# Editing a minibinder against an aspartate/glutamate racemase family protein

Our target was an aspartate/glutamate racemase family protein, or possibly one domain of it: MPIYKVRSTAESYGHDIGILLIDCRTPFIPGDVGNASSYRYPVLFRTVPDVTLDRLIEQGDLSLTDKVIETARGLEAAGVTAITSDCGYMMHFQEQVAGAVSIPVMLSSLLQLPFISSLLGPDQAVGIVCANRRRLTDDLLAKANPNARIPVHTAGLENCTNFRGPILDETDTLDSDAIEAEVVKTAEALCEEHPEIGAILLECSNLPPYAHAVQARTGRPVFDFLTMTDYVRAAGRRHTYQGNY

We started from this 92-residue minibinder: PEFKSEKEKIVYEKAKEYLEDFDLSDYEDVDEAIEVMEEFVREVLEEIGKDPDDVDDDDIEWAATVLFNVYLNQKEQGVDPYVFAEFLVNNI

Predicted complex (target, then binder):
């Protein structure tokens, strides 16, 4: 008789969100997209082989698309109801992955830009704090925010020593208080330079741990990967309402 | 492992025993599996001297969901019971 292997991911499980992880070594602290404690619903992580920080961010290597699609299809087959990622620059693959699966795909926090813009007045703007401003190109922004209604202003963290080490250069330690100070200072400076900014988007999947501090110091609503993921999850898991009339 | 408290040691031993018996394939769906982990969280609370009825049900559900996510994503390489103990002692 042939021997059959039980595939744990082929069982009928109701996982809410699948998360594509880039192939990197980064500390995932509470609030980070890669940390299980950031979610109040089931999540399933899958590392996409060979999609490294250098190939994705510095090279923009589109030859990785088939590997991203294959991993996304694996998540769909495991029963997730939507797919996100842990890197805003996965925006490069958004259209191809969304076309390859039948469930919602939101690979980048940048996808919130049209929605955030519609919440603001015509004289306002959106501020983006991102991991690498040089690589947040006009072409990438245009993919996420076609026919932009209001301005977008950006500030990068790539020159912030405490952010850069563990997040971009993959060193082995992370000082969250020091990174928080860098992120807050960057967001404050961006809002001082552009006082018309009505909302802040934290592009990087490693930035939600600092969202509360940014909101407290700037007084602006703050959006990130977790606001996007929570929003799509809520739409996919509707409930009945009970109460008194 | 090196424990930061007696509570952490107690929860570690309880988590280790629980994980030896936990099998995701025993459950129809994820919601059912998380409900079972809610009961484990309540048992941990009693073991460390807390009344589960004094803890918000939403916090118990959150804690169970976090433990389930740790299990789900580490089961192929082995779930570290210290992660359960550290999380529960610090957050519940």

The site included a target loop carrying Y13, G14 and H15, and a stretch running from helical S37, through a loop at R40, Y41 and P42, into a strand at V43, L44 and F45. The binder laid its helix 3 along that stretch, while its L24 and V30 met the Y13 loop.

Every structure and every effect on binding you will meet here was computed, and none was measured. Each variant was built on, and compared with, the best design so far, which I'll call the baseline.

## The Y13 loop and the strand

Let's begin with L24F. The binder's L24 sat in a loop and packed against the target's Y13. In comparison to the baseline, the binder carrying L24F showed a predicted loss of affinity. It had no reliable placement on the target, so there were no new contacts to inspect. Perhaps the larger, stiffer ring did not fit where leucine had.

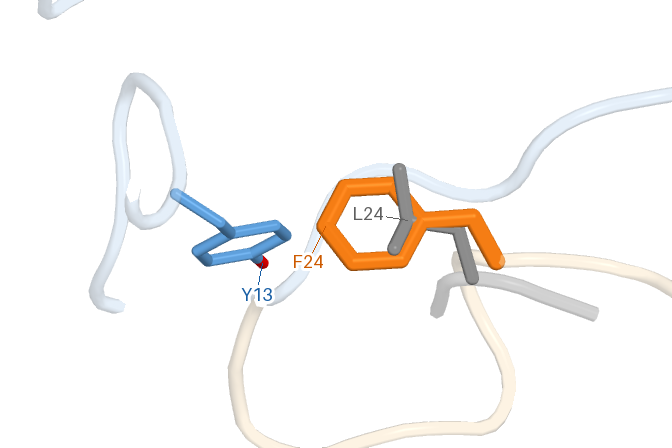
L24F near the target's Y13, with the old side chain in gray, the new one in orange and target residues in blue. Dashes in these pictures mark polar contacts in a single prediction; only those that persist from model to model count as bonds in the text.

Next came L72T, in helix 3, where the leucine rested on the target's H15 and L44. Once this edit was made, the binder was expected to grip about as tightly as the baseline. The smaller threonine only grazed H15 and V43, while the backbone of the binder's D58 gained a hydrogen bond to the target's R40. The leucine's packing was apparently dispensable, or else compensated. We kept the baseline.

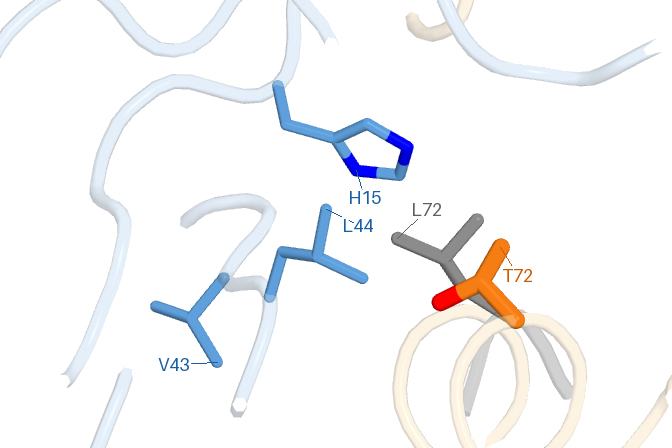
L72T with the target's H15, V43 and L44.

Now consider Y27L/D29A/N73P. The binder's loop residues Y27 and D29 just brushed the target's Y13. N73, in helix 3, hydrogen-bonded to the target's backbone at V43 and F45 and packed on L44 and F45. Relative to the baseline, predicted binding deteriorated sharply, and the docking became uncertain. I would suspect the proline, which lacks asparagine's side-chain amide and disrupts helices, but the three edits were not separated.

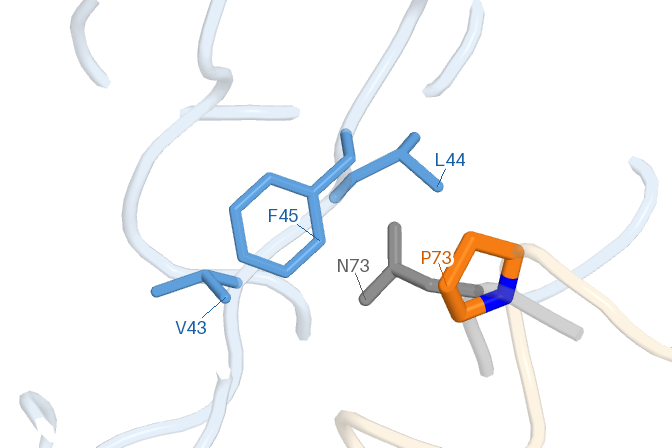
N73P with the target's V43, L44 and F45.

N69F/N73A/F87R changed that asparagine again, along with the one a helical turn earlier. The binder's N69 hydrogen-bonded to the target's backbone at Y41 and V43 and packed on P42 and V43. F87, in helix 4, lightly touched the target's S37. The direction of predicted binding was steeply downward, with no trustworthy complex. An asparagine amide can both donate and accept hydrogen bonds, which suits exposed backbone. Losing both amides was a plausible cause, though this variant could not apportion the blame.

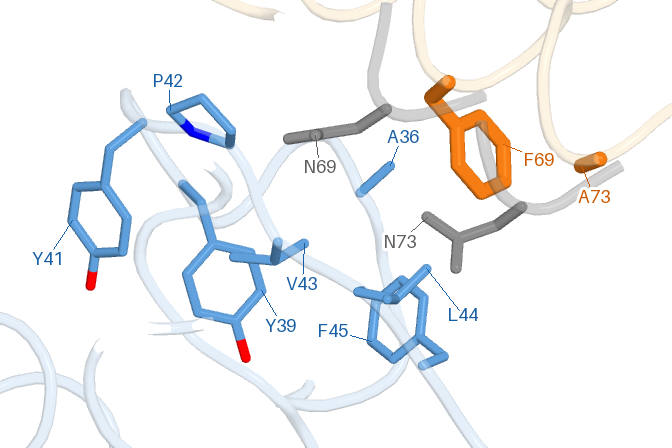
N69F/N73A laid onto the earlier design's pose, with target residues including Y41, P42, V43, L44 and F45.

Then we had S25N/V30T/W62Y. The binder's S25 skimmed the target's Y13 from a loop, V30 in helix 2 packed on Y13, G14 and P42, and W62 in helix 3 lay against R40. This variant was one to drop, as it was predicted to bind far worse. It gave no dependable arrangement to examine. A smaller ring might have covered R40 less well, but any of the three edits could have been responsible.

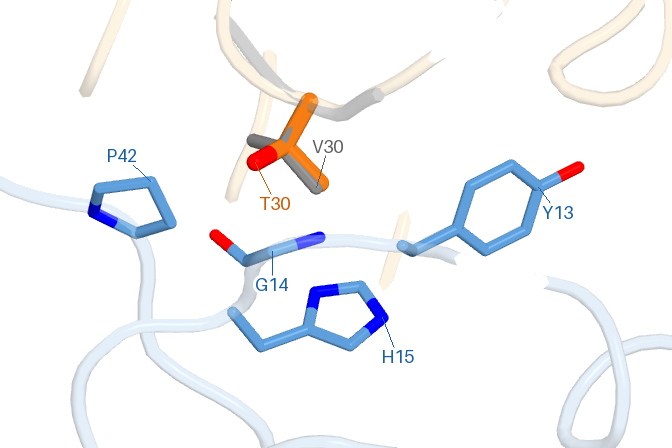
V30T laid onto the earlier design's pose, with the target's Y13, G14, H15 and P42.

## Along helix 3

V70T altered a binder residue that made only glancing contact with the target's A36. Compared with the baseline, it showed a large loss of computed affinity, and its position on the target was unresolved. So faint a contact hardly explained that. Threonine is close to valine in shape but polar, so it may have disturbed the binder's own packing.

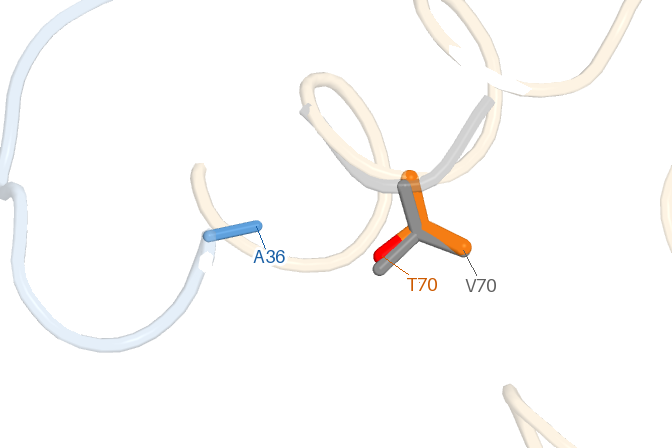
V70T beside the target's A36.

F68H changed another residue of the same helix, one that just reached the target's P42. With this edit made, the binder was expected to grip far more loosely, and no convincing complex emerged. Again, the contacts told us little. A smaller, more polar ring might have given the helix poorer hydrophobic support.

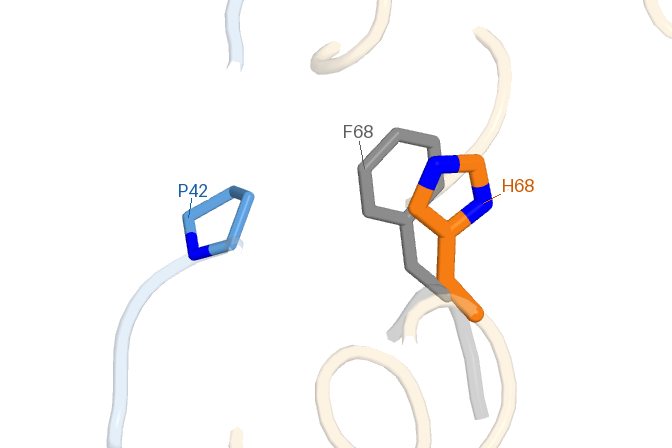
F68H beside the target's P42.

What about N69F by itself? Recall that this binder asparagine bonded to the target's backbone at Y41 and V43. Relative to the baseline, modelled binding deteriorated severely, leaving no credible docking. Here we could assign the effect to one edit, which was also enough to account for the earlier triple containing it. The likely lesson was that this backbone needed a compact hydrogen-bonding partner, something a bulky nonpolar ring could not be.

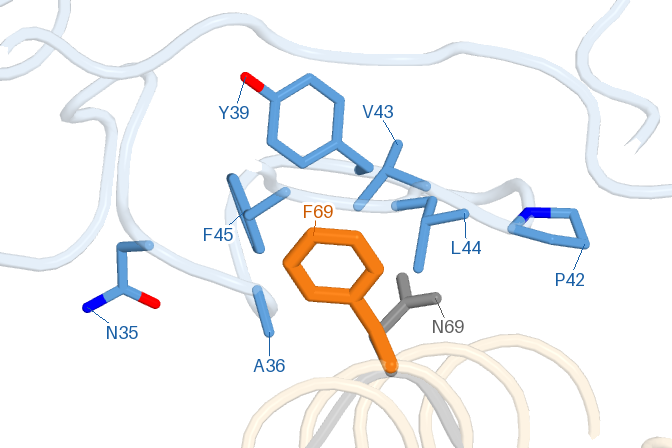
N69F laid onto the earlier design's pose, with target residues including Y39, P42, V43 and L44.

## Helix 2 and the binder's loops

V30S took us back to the binder's valine that packed on the target's Y13, G14 and P42. This time, predicted binding moved upward. The serine still packed on G14 and now hydrogen-bonded to its backbone. Glycine leaves its backbone accessible, so a small hydroxyl probably suited that spot. Threonine also has a hydroxyl, but it had been tried only alongside other edits, so the two could not be fairly compared. V30S became the baseline.

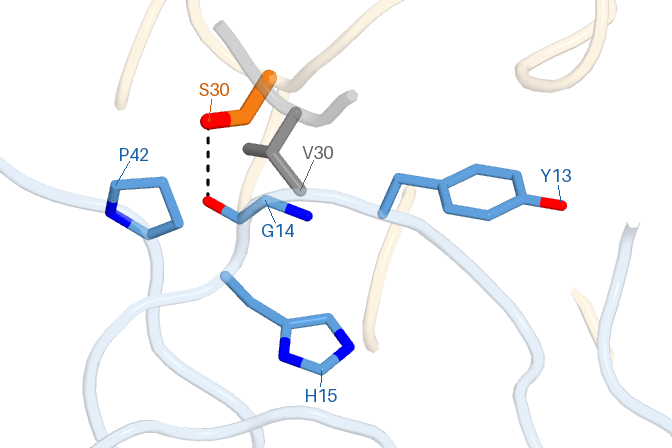
V30S with the target's Y13, G14, H15 and P42.

Q77E put a negative charge in the loop after helix 3, where the binder's glutamine had no lasting contact with the target. The prediction for this variant was no gain and no loss. The glutamate found no steady partner either, which probably explained the result, although the binder's L24 regained its packing on the target's Y13. The baseline stayed as it was.

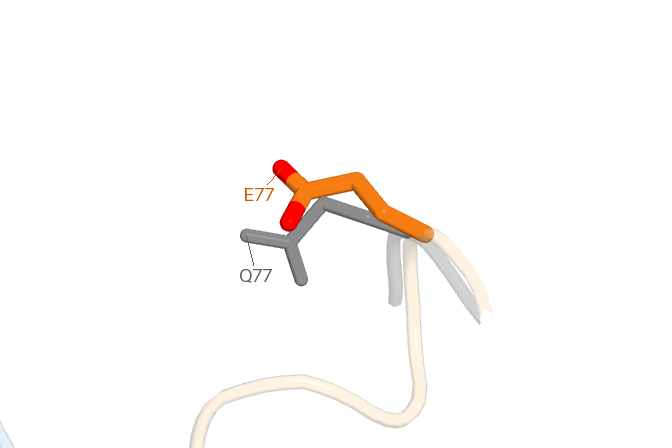
Q77E, with no target residue close enough to be drawn.

In E28L/M37L/E76I, the binder's loop residue E28 had been grazing the target's Y4 and Y13, and M37 in helix 2 had no regular target contact. E76, in the loop after helix 3, lay near the like charge of the target's E11. Against the baseline, this binder showed a heavy predicted loss of affinity and could not be placed with confidence. Any relief of charge repulsion was evidently not enough. The contacts did not reveal which edit did the harm.

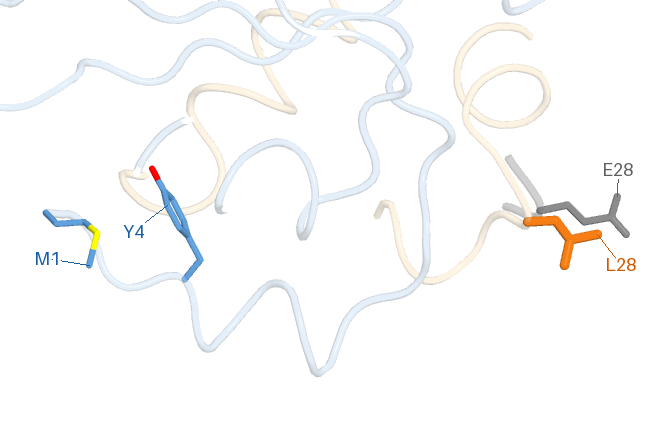
E28L with the target's M1 and Y4.

E28R/N69D/L72F reversed the charge at that same lightly touching E28. It also replaced the binder's N69, still bonded to the target's Y41 and V43 backbone, and L72, which now packed on H15. Once these edits were made, the expected grip was much looser, and the complex was poorly defined. Aspartate resembles asparagine in size but cannot normally donate a side-chain hydrogen bond. That fitted the idea that position 69 needed its amide, though the other edits could also have contributed.

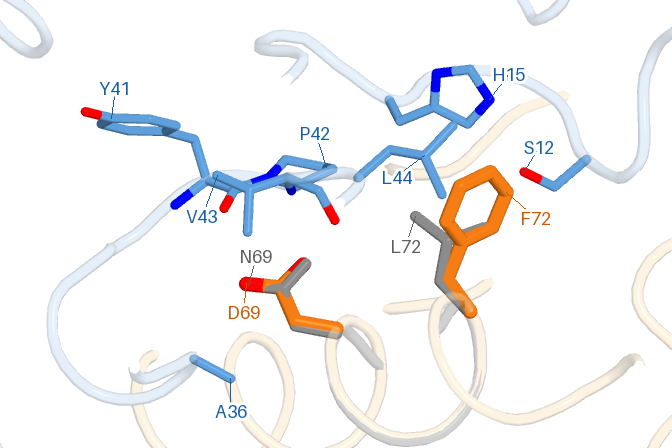
N69D/L72F laid onto the earlier design's pose, with target residues including H15, Y41, P42, V43 and L44.

Y27L/E28V/I34L involved three peripheral binder residues. Y27 had no steady target contact by now, E28 brushed the target's Y4 and Y13, and I34 in helix 2 skimmed P42. Relative to the baseline, computed binding fell a long way, with no reliable pose. Those slight contacts offered little explanation, and a change in the binder's loop shape was only a possibility. Every variant that replaced E28 fared badly, but none replaced it alone.

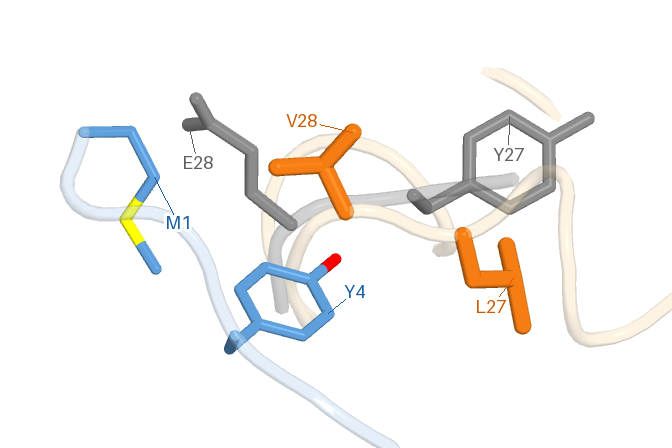
E28V/Y27L laid onto the earlier design's pose, with the target's M1 and Y4.

P1M/Q77E/F87K brought back the glutamate at 77 with two companions. Neither P1, at the binder's N-terminus, nor Q77 held a steady target contact, and F87 only grazed the target's S37. The direction of predicted binding was strongly upward, and this became the baseline.

The binder shifted on the target. Its E77 now packed on F45, R46 and T47 and hydrogen-bonded to both the backbone and the side chain of T47. The binder's W62 gained a hydrogen bond to the target's Y39 backbone, V79 packed on F45, and V83 packed on A36. S30 lost its hydrogen bond to G14, and neither M1 nor K87 made steady contact.

Why the difference, when Q77E alone had changed little? Perhaps replacing F87 let the binder settle where the glutamate could reach further along the strand. But that was an inference, and the credit belonged to the combination.

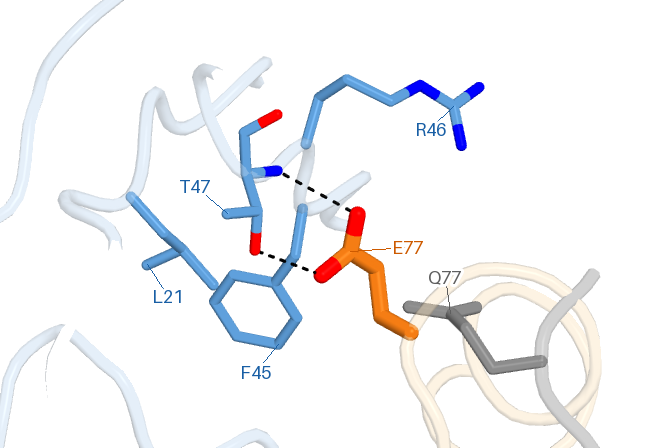
Q77E, with the old binder laid onto the new pose, near the target's L21, F45, R46 and T47.

With L24N we returned to the binder's loop leucine, which in this pose was only just in reach of the target's Y13. This variant was one to drop: it was predicted to bind far worse, and it had no secure placement. Since a larger aromatic residue and a polar one had both done worse here, leucine's particular shape and hydrophobicity may have helped organize the loop. Its faint target contact did not explain so large an effect.

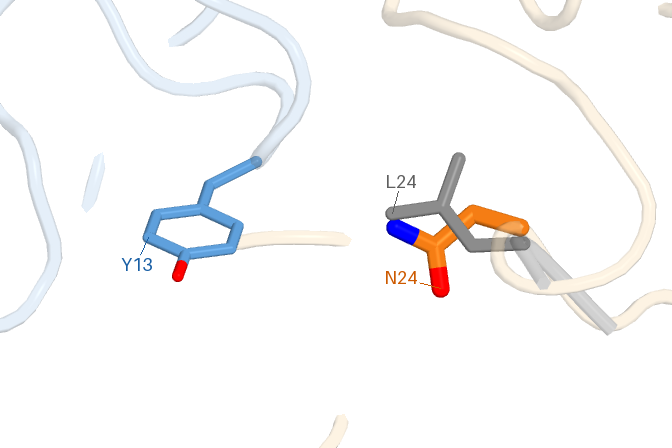
L24N laid onto the earlier design's pose, beside the target's Y13.

## What this target wanted

The best design overall carried P1M/V30S/Q77E/F87K: MEFKSEKEKIVYEKAKEYLEDFDLSDYEDSDEAIEVMEEFVREVLEEIGKDPDDVDDDDIEWAATVLFNVYLNQKEEGVDPYVFAEKLVNNI

It was predicted to bind far better than the starting design, and its interface was modelled with confidence.

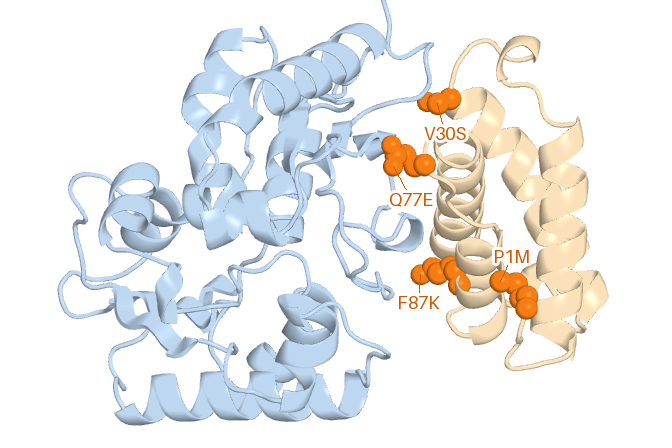
The whole final complex, with the target in pale blue, the binder in pale orange and the side chains that differ from the start as orange spheres.

So what should you take away? Above all, the predictions favored amides facing the target's exposed backbone: the binder's N69 at Y41 and V43, and N73 at V43 and F45. The evidence was firmer for N69, since N73 was never edited alone.

Around that center, the binder's W62 bonded to the target's S37 and Y39 backbone and joined T65 in packing on R40. Hydrophobic binder side chains covered the nearby surface, with V66 and V83 at S37, F68 at G14 and P42, and V79 at F45. Position 72 accepted threonine about as well as leucine.

At the edges, the predictions favored a small serine at binder position 30, against the target's G14, while the neighboring D31 formed a salt bridge with the target's R237. They also favored glutamate at 77, reaching the target's T47, but only in company with P1M/F87K.

They argued against giving up the amide at 69, against making F68 or V70 more polar, and against swapping L24 for phenylalanine or asparagine. Even a binder residue that scarcely met the target could be costly to change.